# Swaps in an antibody Fv modelled against a tetratricopeptide repeat protein

The target was a tetratricopeptide repeat protein from Burkholderiales.

Target sequence: MPTHWPAAQAGDHAGALRDAEALTRAHPTRSAGDWFNLGFLLEAAGRLADAEPAFRRALELDPKLDRAWYGLGLTLIRLHRFDDAVVALRRNTELQPMSPYGWYQLARVHMDRHEPDETLRIIRHLKGFEPKVAAQLERETGLQA

Starting Fv, with heavy (HC) and light (LC) chains each numbered sequentially: VH: EVQLVESGGGLVQPGGSLRLSCAASGFTLSDYWMSWVRQAPGKGLEWVSVIKTDGSTYYADSVKGRFTISRHNSKNTLYLQMNSLRAEDTAVYYCARQKPGDDVWGQGTTVTVSS VL: DIVMTQSPSFLSASVGDRVTITCRASQGVYEFLAWYQQKPGKAPKLLIYAADILESGVPSRFSGSGSGTEFTLTISSLQPEDFATYYCQQSADSSSYTFGQGTKLEIK

Folding the sequences together gives this model.
Amino acid sequence: MPTHWPAAQAGDHAGALRDAEALTRAHPTRSAGDWFNLGFLLEAAGRLADAEPAFRRALELDPKLDRAWYGLGLTLIRLHRFDDAVVALRRNTELQPMSPYGWYQLARVHMDRHEPDETLRIIRHLKGFEPKVAAQLERETGLQA
Amino acid sequence: EVQLVESGGGLVQPGGSLRLSCAASGFTLSDYWMSWVRQAPGKGLEWVSVIKTDGSTYYADSVKGRFTISRHNSKNTLYLQMNSLRAEDTAVYYCARQKPGDDVWGQGTTVTVSS
Amino acid sequence: DIVMTQSPSFLSASVGDRVTITCRASQGVYEFLAWYQQKPGKAPKLLIYAADILESGVPSRFSGSGSGTEFTLTISSLQPEDFATYYCQQSADSSSYTFGQGTKLEIK
């Protein structure tokens, strides 16, 4: 099962974060991956308000960057902006439909929004290709699909 | 039974071309993302290409512009067209349905590029 | 491309040993990390996906951990059939599914 986030602490990322900030400042349109990496490091450092615009900048450069939709979704969850998190995570599941983790996060966010019918729909979907993840969601949520 | 069987490997001169086939049975190939992965003699695994369910295709930088992944849905067969072959393309080529919980690989077909 | 770097590249161990293999990603891959086992002349076999989910039929002595950029495959008590080469693979970039360079595990 996916580890509960934030699983990692940001203690040893300071140098990498400085380098990522300098790189994106110097070359702001070069690479969606550069902005993604900045967003990832900011989110790991707990700088959530700064992480969101970095992920969104990555998505302006490459709207099909599935890992940036995922990172944006996680950041928005931690900001308690669950409506916006659903939008980002749906985009991730459309781009990575066989990844169980985007579906897992989306199901959890629907519980945060008090939408158990949506979570049940996702659990039923996961049973078709990720029955272990579906079973974990049933245990965690108390729902039976 | 779910199975993937590669064919079409062989000996080819540098600059030559070769088409690999991967016959799928037990499932509908176009319902899944399908990959080619290669392994040079004594070396590690190298991802080569993927075709997604919507028909979009992606390639490793080492083969981009030379290799083309495709499928024929009524034949349930995946292809890799390899052009402008180089010695470093020498490898065993696997086709794979990389689906967590249901991963399927062929046994591979060998391509040797040598003069 | 996201570069995946395994450590060590080569490992010698005895039956019964606890073995740890690490994989580092050049960019964040979250939990989108798989571990494969490959024996000579055979296709790779999936062991672990989503960083820590054991594939069906894989012995419980195998485990995975980590997230983000650092990941670990552990074999808690090495068996004779575990001598193989191990690869990590990221799927966070759905346009470039890069593998680590591999870790060859040999009998001491």

All structures and outcomes here were computed, so they reflect predicted binding and not measured affinity.

## Round 1: HC K99→I / LC D52→W / LC D93→W

Swapping HC K99→I / LC D52→W / LC D93→W gave a poorer predicted binder than the starting design, which remained the template. LC D93 had formed a salt bridge with target R67; tryptophan lay against target R67 and F36 but could not pair with the charge. HC I99 kept target M98 and lost F129, while LC W52 reached target M1 and H4. The backbone hydrogen bond between LC S91 and target Q96 also disappeared. The new aromatic contacts may not have repaid the polar losses.

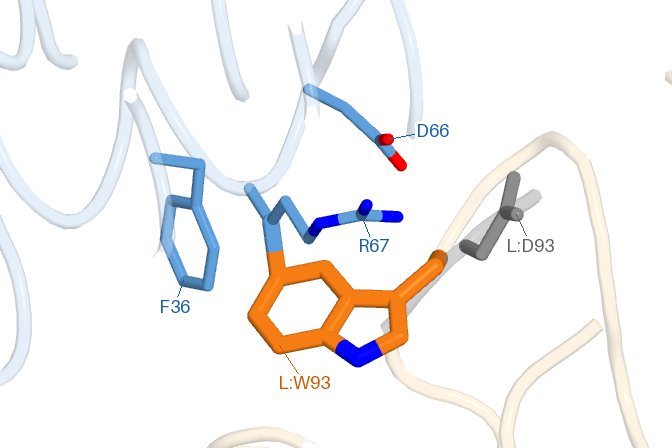
LC D93→W with target F36, D66 and R67, showing the old side chain in gray, the new one in orange and target residues in blue. Only one of the repeated predictions is pictured each time, with dashes for its possible hydrogen bonds; only those that persist from model to model count as bonds in the text.

## Round 2: HC G101→S

HC G101→S made a better predicted binder and became the template. In CDR-H3, the glycine had only grazed target E130, and serine held no steady contact in this model. Elsewhere, LC E31 gained packing against target W5. Serine may have restrained a flexible loop, but its contacts did not explain the gain.

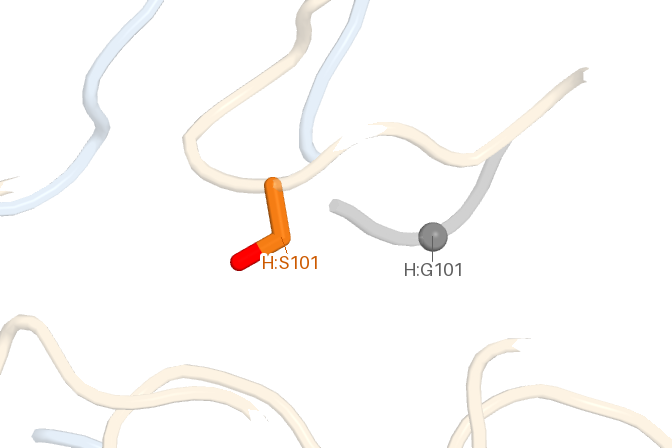
HC G101→S, with the old binder laid onto the new pose and no target residue near enough to draw.

## Round 3: HC K99→Y / LC F32→L / LC Y49→F

With HC K99→Y / LC F32→L / LC Y49→F, the design was a much poorer predicted binder. In the template, HC K99 hydrogen-bonded to the backbone of target F129; tyrosine gave that up and rested on target M98. LC F32 had spanned target Y70 and Y101, whereas leucine reached only Y101. Either loss could have outweighed the closer contact of framework residue LC F49 with target E130.

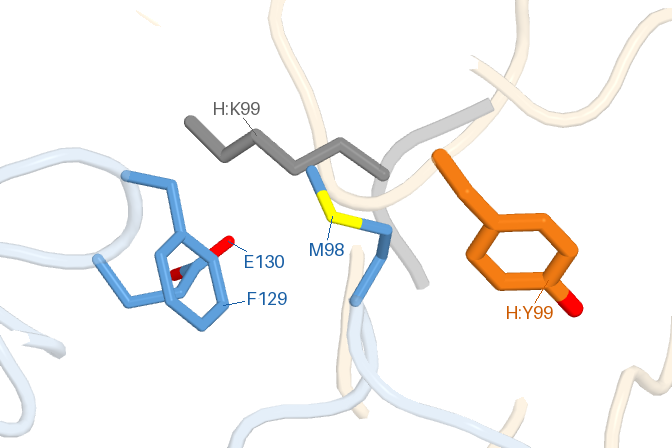
HC K99→Y with target M98, F129 and E130.

## Round 4: LC Y30→R / LC F32→Y / LC Y49→A

A much poorer predicted binder came from LC Y30→R / LC F32→Y / LC Y49→A. The variant could not be placed reliably, so its contacts were unknown. In the template, LC Y30 of CDR-L1 sat among target F36, F40, Y70 and L74. A charged arginine plausibly suited that hydrophobic patch badly, although the other swaps may have contributed.

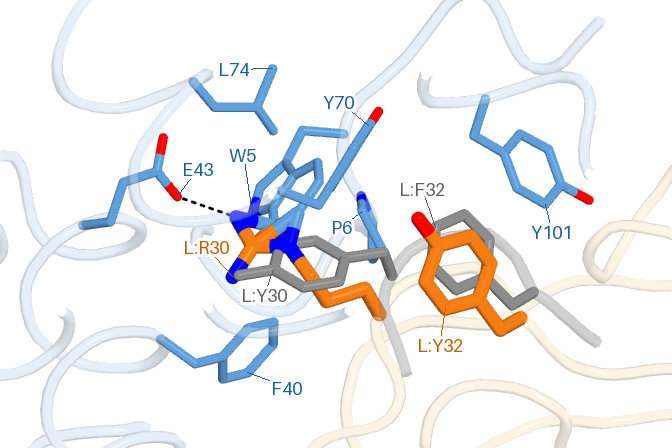
LC Y30→R / LC F32→Y with target residues including F40, Y70, L74 and Y101.

## Round 5: LC D52→S

LC D52→S left predicted binding about the same, and the template stayed. This CDR-L2 aspartate had merely brushed target M1, and serine made no lasting contact. The charge at this edge of the interface therefore seemed dispensable.

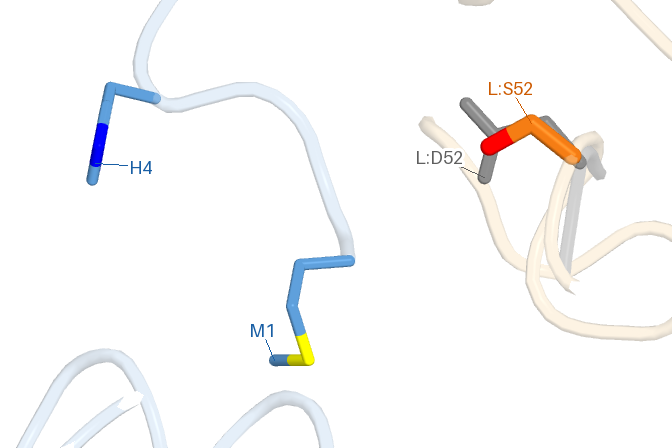
LC D52→S with target M1 and H4.

## Round 6: HC Y32→D / LC L54→N / LC D93→N

The combination HC Y32→D / LC L54→N / LC D93→N was a poorer predicted binder. Neutral LC N93 lost the salt bridge and only skimmed target R67, while HC D32 lost the tyrosine's packing against target M98. LC N54 kept the backbone hydrogen bond with target K132, but HC K99 lost its bond to target F129. As in round 1, removing the LC D93 charge accompanied a decline, though neither round isolated it.

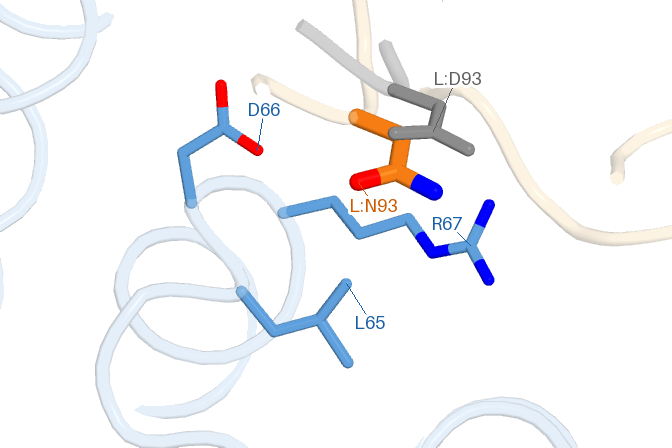
LC D93→N with target L65, D66 and R67.

## Round 7: HC T53→D / LC Y30→L / LC E31→I

HC T53→D / LC Y30→L / LC E31→I produced a far poorer predicted binder, with no dependable placement on the target. Beforehand, HC T53 had scarcely reached target P97, and LC E31 had leaned on target W5. LC Y30 had been the most engaged of the three, so losing its ring from the hydrophobic patch was a likely cause.

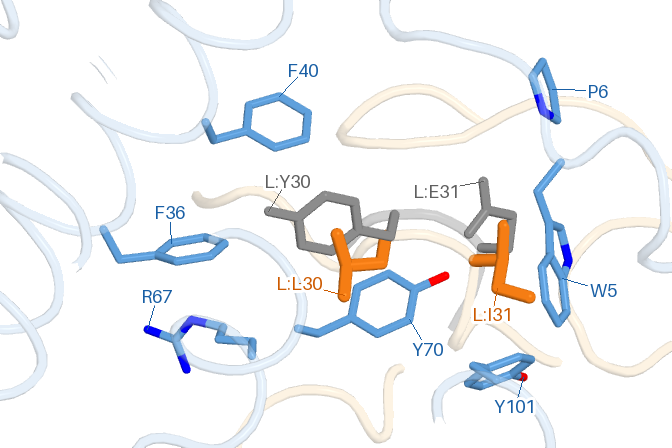
LC Y30→L / LC E31→I laid onto the template's pose, with target residues including W5, F36, F40 and Y70.

## Round 8: HC T53→V / LC Y30→F / LC E31→P

After HC T53→V / LC Y30→F / LC E31→P, the Fv was a much poorer predicted binder, and its pose was too uncertain to read. Phenylalanine retained the ring that had met target F36, F40, Y70 and L74, dropping only the hydroxyl. That hydroxyl may have mattered, or the adjacent proline may have distorted CDR-L1; neither effect could be separated from the HC swap.

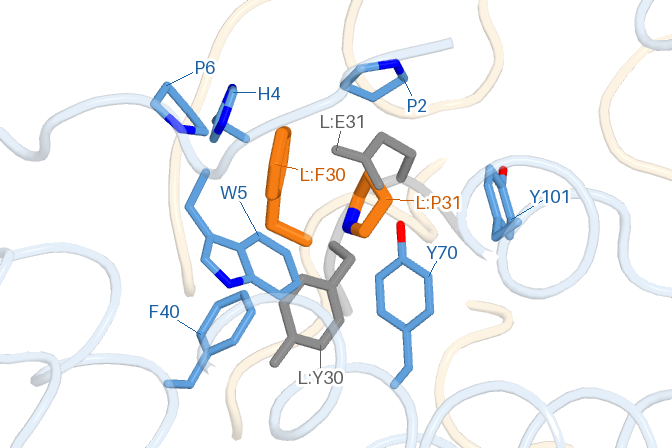
LC Y30→F / LC E31→P with target residues including W5, F40, Y70 and Y101.

## Round 9: LC G28→D

On its own, LC G28→D yielded a far poorer predicted binder. No trustworthy pose emerged. The glycine had lain close to target F36, N37, F40 and R67, touching them lightly. There may have been no room for a charged side chain beside those rings, or CDR-L1 may have needed a backbone shape that glycine adopts easily.

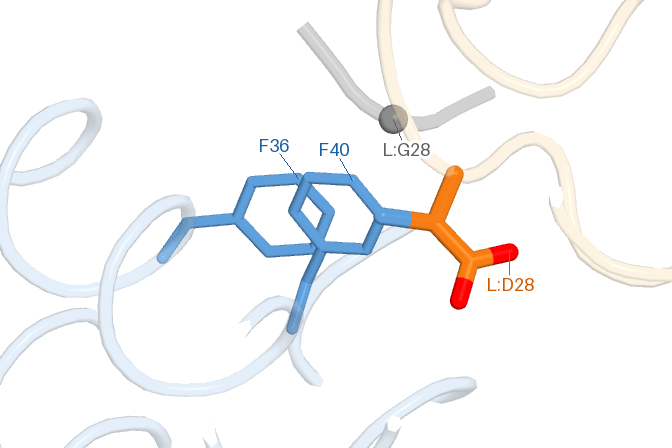
LC G28→D with target F36 and F40.

## Round 10: HC Q98→L

HC Q98→L was neither a better nor a poorer predicted binder and was not kept. Neither side chain at this CDR-H3 position engaged the target steadily. A salt bridge appeared between LC E55 and target K132 without a discernible benefit.

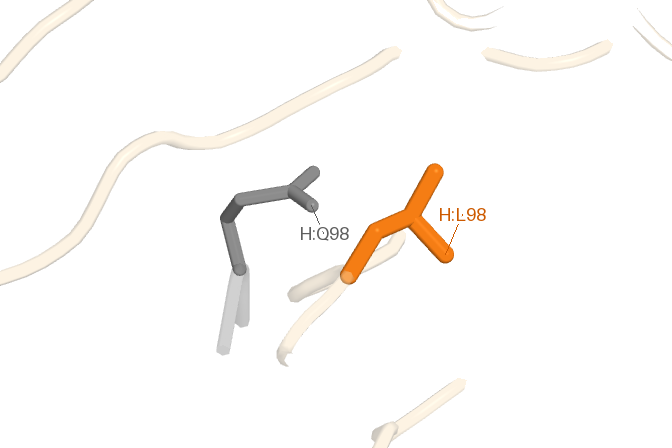
HC Q98→L, with no target residue close enough to draw.

## Round 11: LC F32→D

The single swap LC F32→D resulted in a poorer predicted binder. Aspartate hydrogen-bonded to target S99 but abandoned the packing against target Y70 and Y101. Farther away, HC Y32 left target M98 and HC K99 lost its bond to target F129. The new polar contact apparently could not replace nonpolar cover for the tyrosine rings.

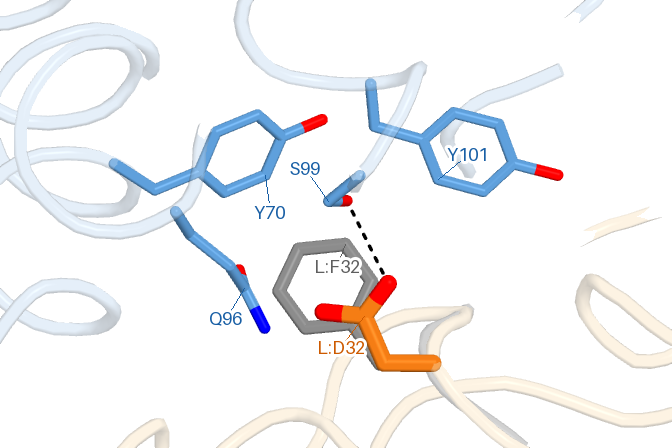
LC F32→D with target Y70, Q96, S99 and Y101.

## Round 12: LC F32→M / LC D52→S / LC I53→T

Together, LC F32→M / LC D52→S / LC I53→T gave a better predicted binder, and all three entered the template. Methionine preserved the packing against target Y70 and Y101, LC S52 and T53 stood clear of target M1, and LC G28 gained a backbone hydrogen bond to target N37. Flexible methionine may have let CDR-L1 settle more closely. LC D52→S alone had changed little in round 5, which pointed toward the other swaps without distinguishing between them.

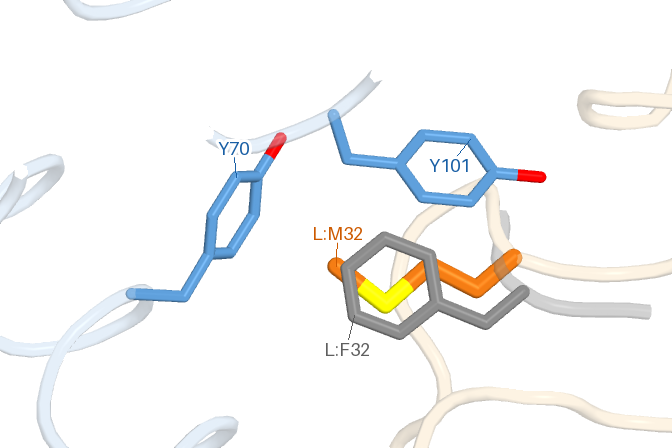
LC F32→M with target Y70 and Y101.

## Round 13: LC S91→D

LC S91→D gave a comparable predicted binder, leaving the template unchanged. The CDR-L3 serine had made only glancing contact with target Q96 and Y101, whereas aspartate pressed against Y101 and hydrogen-bonded to it. However, the bond between LC G28 and target N37 disappeared, so gain and loss may have cancelled.

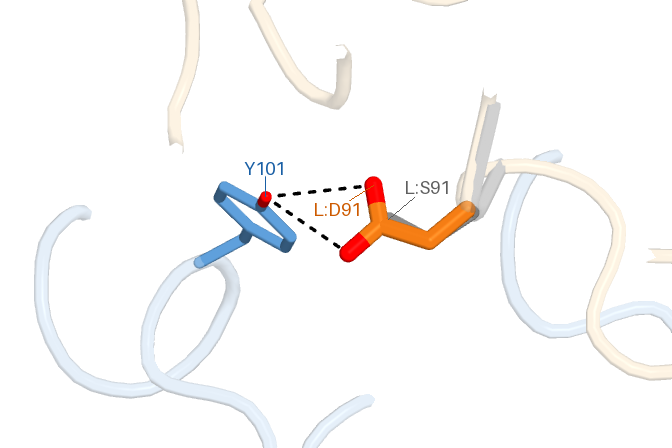
LC S91→D with target Y101.

## Round 14: HC Q98→L

Repeated on the newer template, HC Q98→L again left predicted binding essentially unchanged and was dropped. Neither glutamine nor leucine held a target contact, and the distant salt bridge gained in round 10 was not gained here. The position seemed to contribute little to recognition.

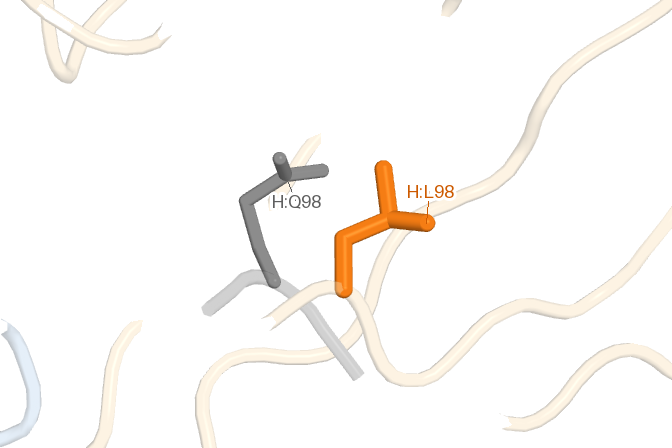
HC Q98→L, with no target residue within drawing range.

## Round 15: LC M32→Y

LC M32→Y turned the template into a poorer predicted binder. Tyrosine met target Y70 and Y101 just as methionine had, so the contacts did not explain the decline. A rigid ring with a polar tip may have fitted the space less comfortably than a pliable chain.

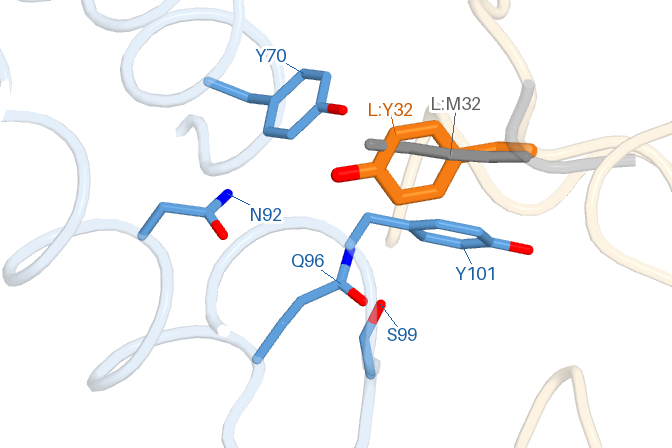
LC M32→Y with target Y70, N92, Q96, S99 and Y101.

## Round 16: LC Y30→L

A much poorer predicted binder followed from LC Y30→L alone. Leucine still touched target F40 and Y70 but no longer reached F36 or L74, and new packing of LC E31 against target Y70 did not compensate. This supported the suspicion from round 7: hydrophobicity was apparently insufficient without the reach and flat face of the tyrosine.

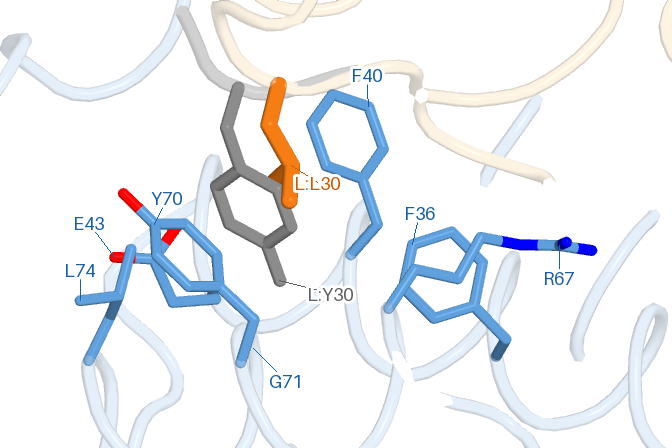
LC Y30→L with target residues including F36, F40, Y70 and L74.

## Round 17: HC D31→S / HC D103→H / LC S91→D

Predicted binding stayed about level with HC D31→S / HC D103→H / LC S91→D, and none was carried forward. HC position 31 grazed target M98 before and after, while HC position 103 had no steady contact. LC D91 again hydrogen-bonded to target Y101 as LC Q27 and G28 lost target N37, suggesting the same trade as in round 13.

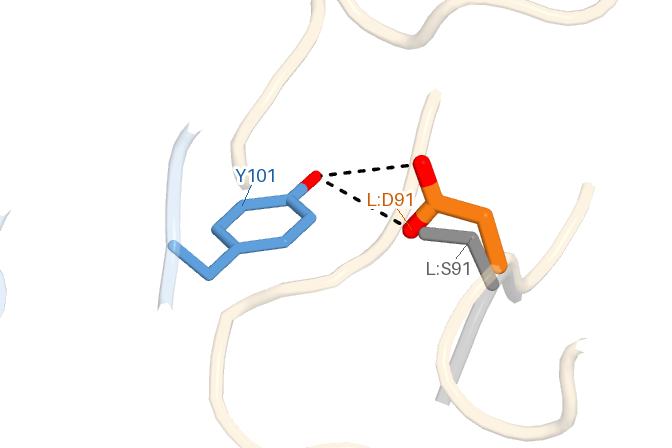
LC S91→D beside target Y101.

## The resulting design

The best design was the template from round 12, carrying HC G101→S / LC F32→M / LC D52→S / LC I53→T. It was a far better predicted binder than the start, with a confidently modelled interface.

Final sequence: VH: EVQLVESGGGLVQPGGSLRLSCAASGFTLSDYWMSWVRQAPGKGLEWVSVIKTDGSTYYADSVKGRFTISRHNSKNTLYLQMNSLRAEDTAVYYCARQKPSDDVWGQGTTVTVSS VL: DIVMTQSPSFLSASVGDRVTITCRASQGVYEMLAWYQQKPGKAPKLLIYAASTLESGVPSRFSGSGSGTEFTLTISSLQPEDFATYYCQQSADSSSYTFGQGTKLEIK

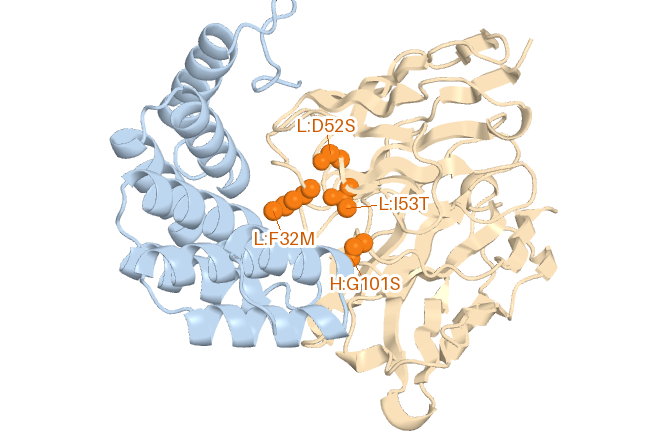
The whole final complex, with the target in pale blue, the binder in pale orange and side chains that differ from the start as orange spheres.

## What this target wanted from a binder

The predictions favored a closely fitted CDR-L1, where single swaps gave the clearest evidence. LC position 30 did best as tyrosine, spread across target F36, F40, Y70 and L74. LC position 28 favored glycine, whose backbone bonded to target N37. LC position 32 suited a nonpolar side chain spanning target Y70 and Y101: methionine outperformed tyrosine, and phenylalanine outperformed aspartate.

Around that core, the favored designs kept acidic LC D93 against target R67, HC K99 bonded to the backbone of target F129, and aromatic HC Y32 on target M98, although these were only changed in combinations. Serine was preferred to glycine at HC position 101 and hydrogen-bonded to target E130 in the final model. HC positions 31, 98 and 103 and LC position 52 tolerated change, while aspartate at LC position 91 brought no net gain.

Above all, the predictions argued against shrinking LC Y30, placing aspartate at LC positions 28 or 32, and giving up established packing or charge pairing for a new contact elsewhere.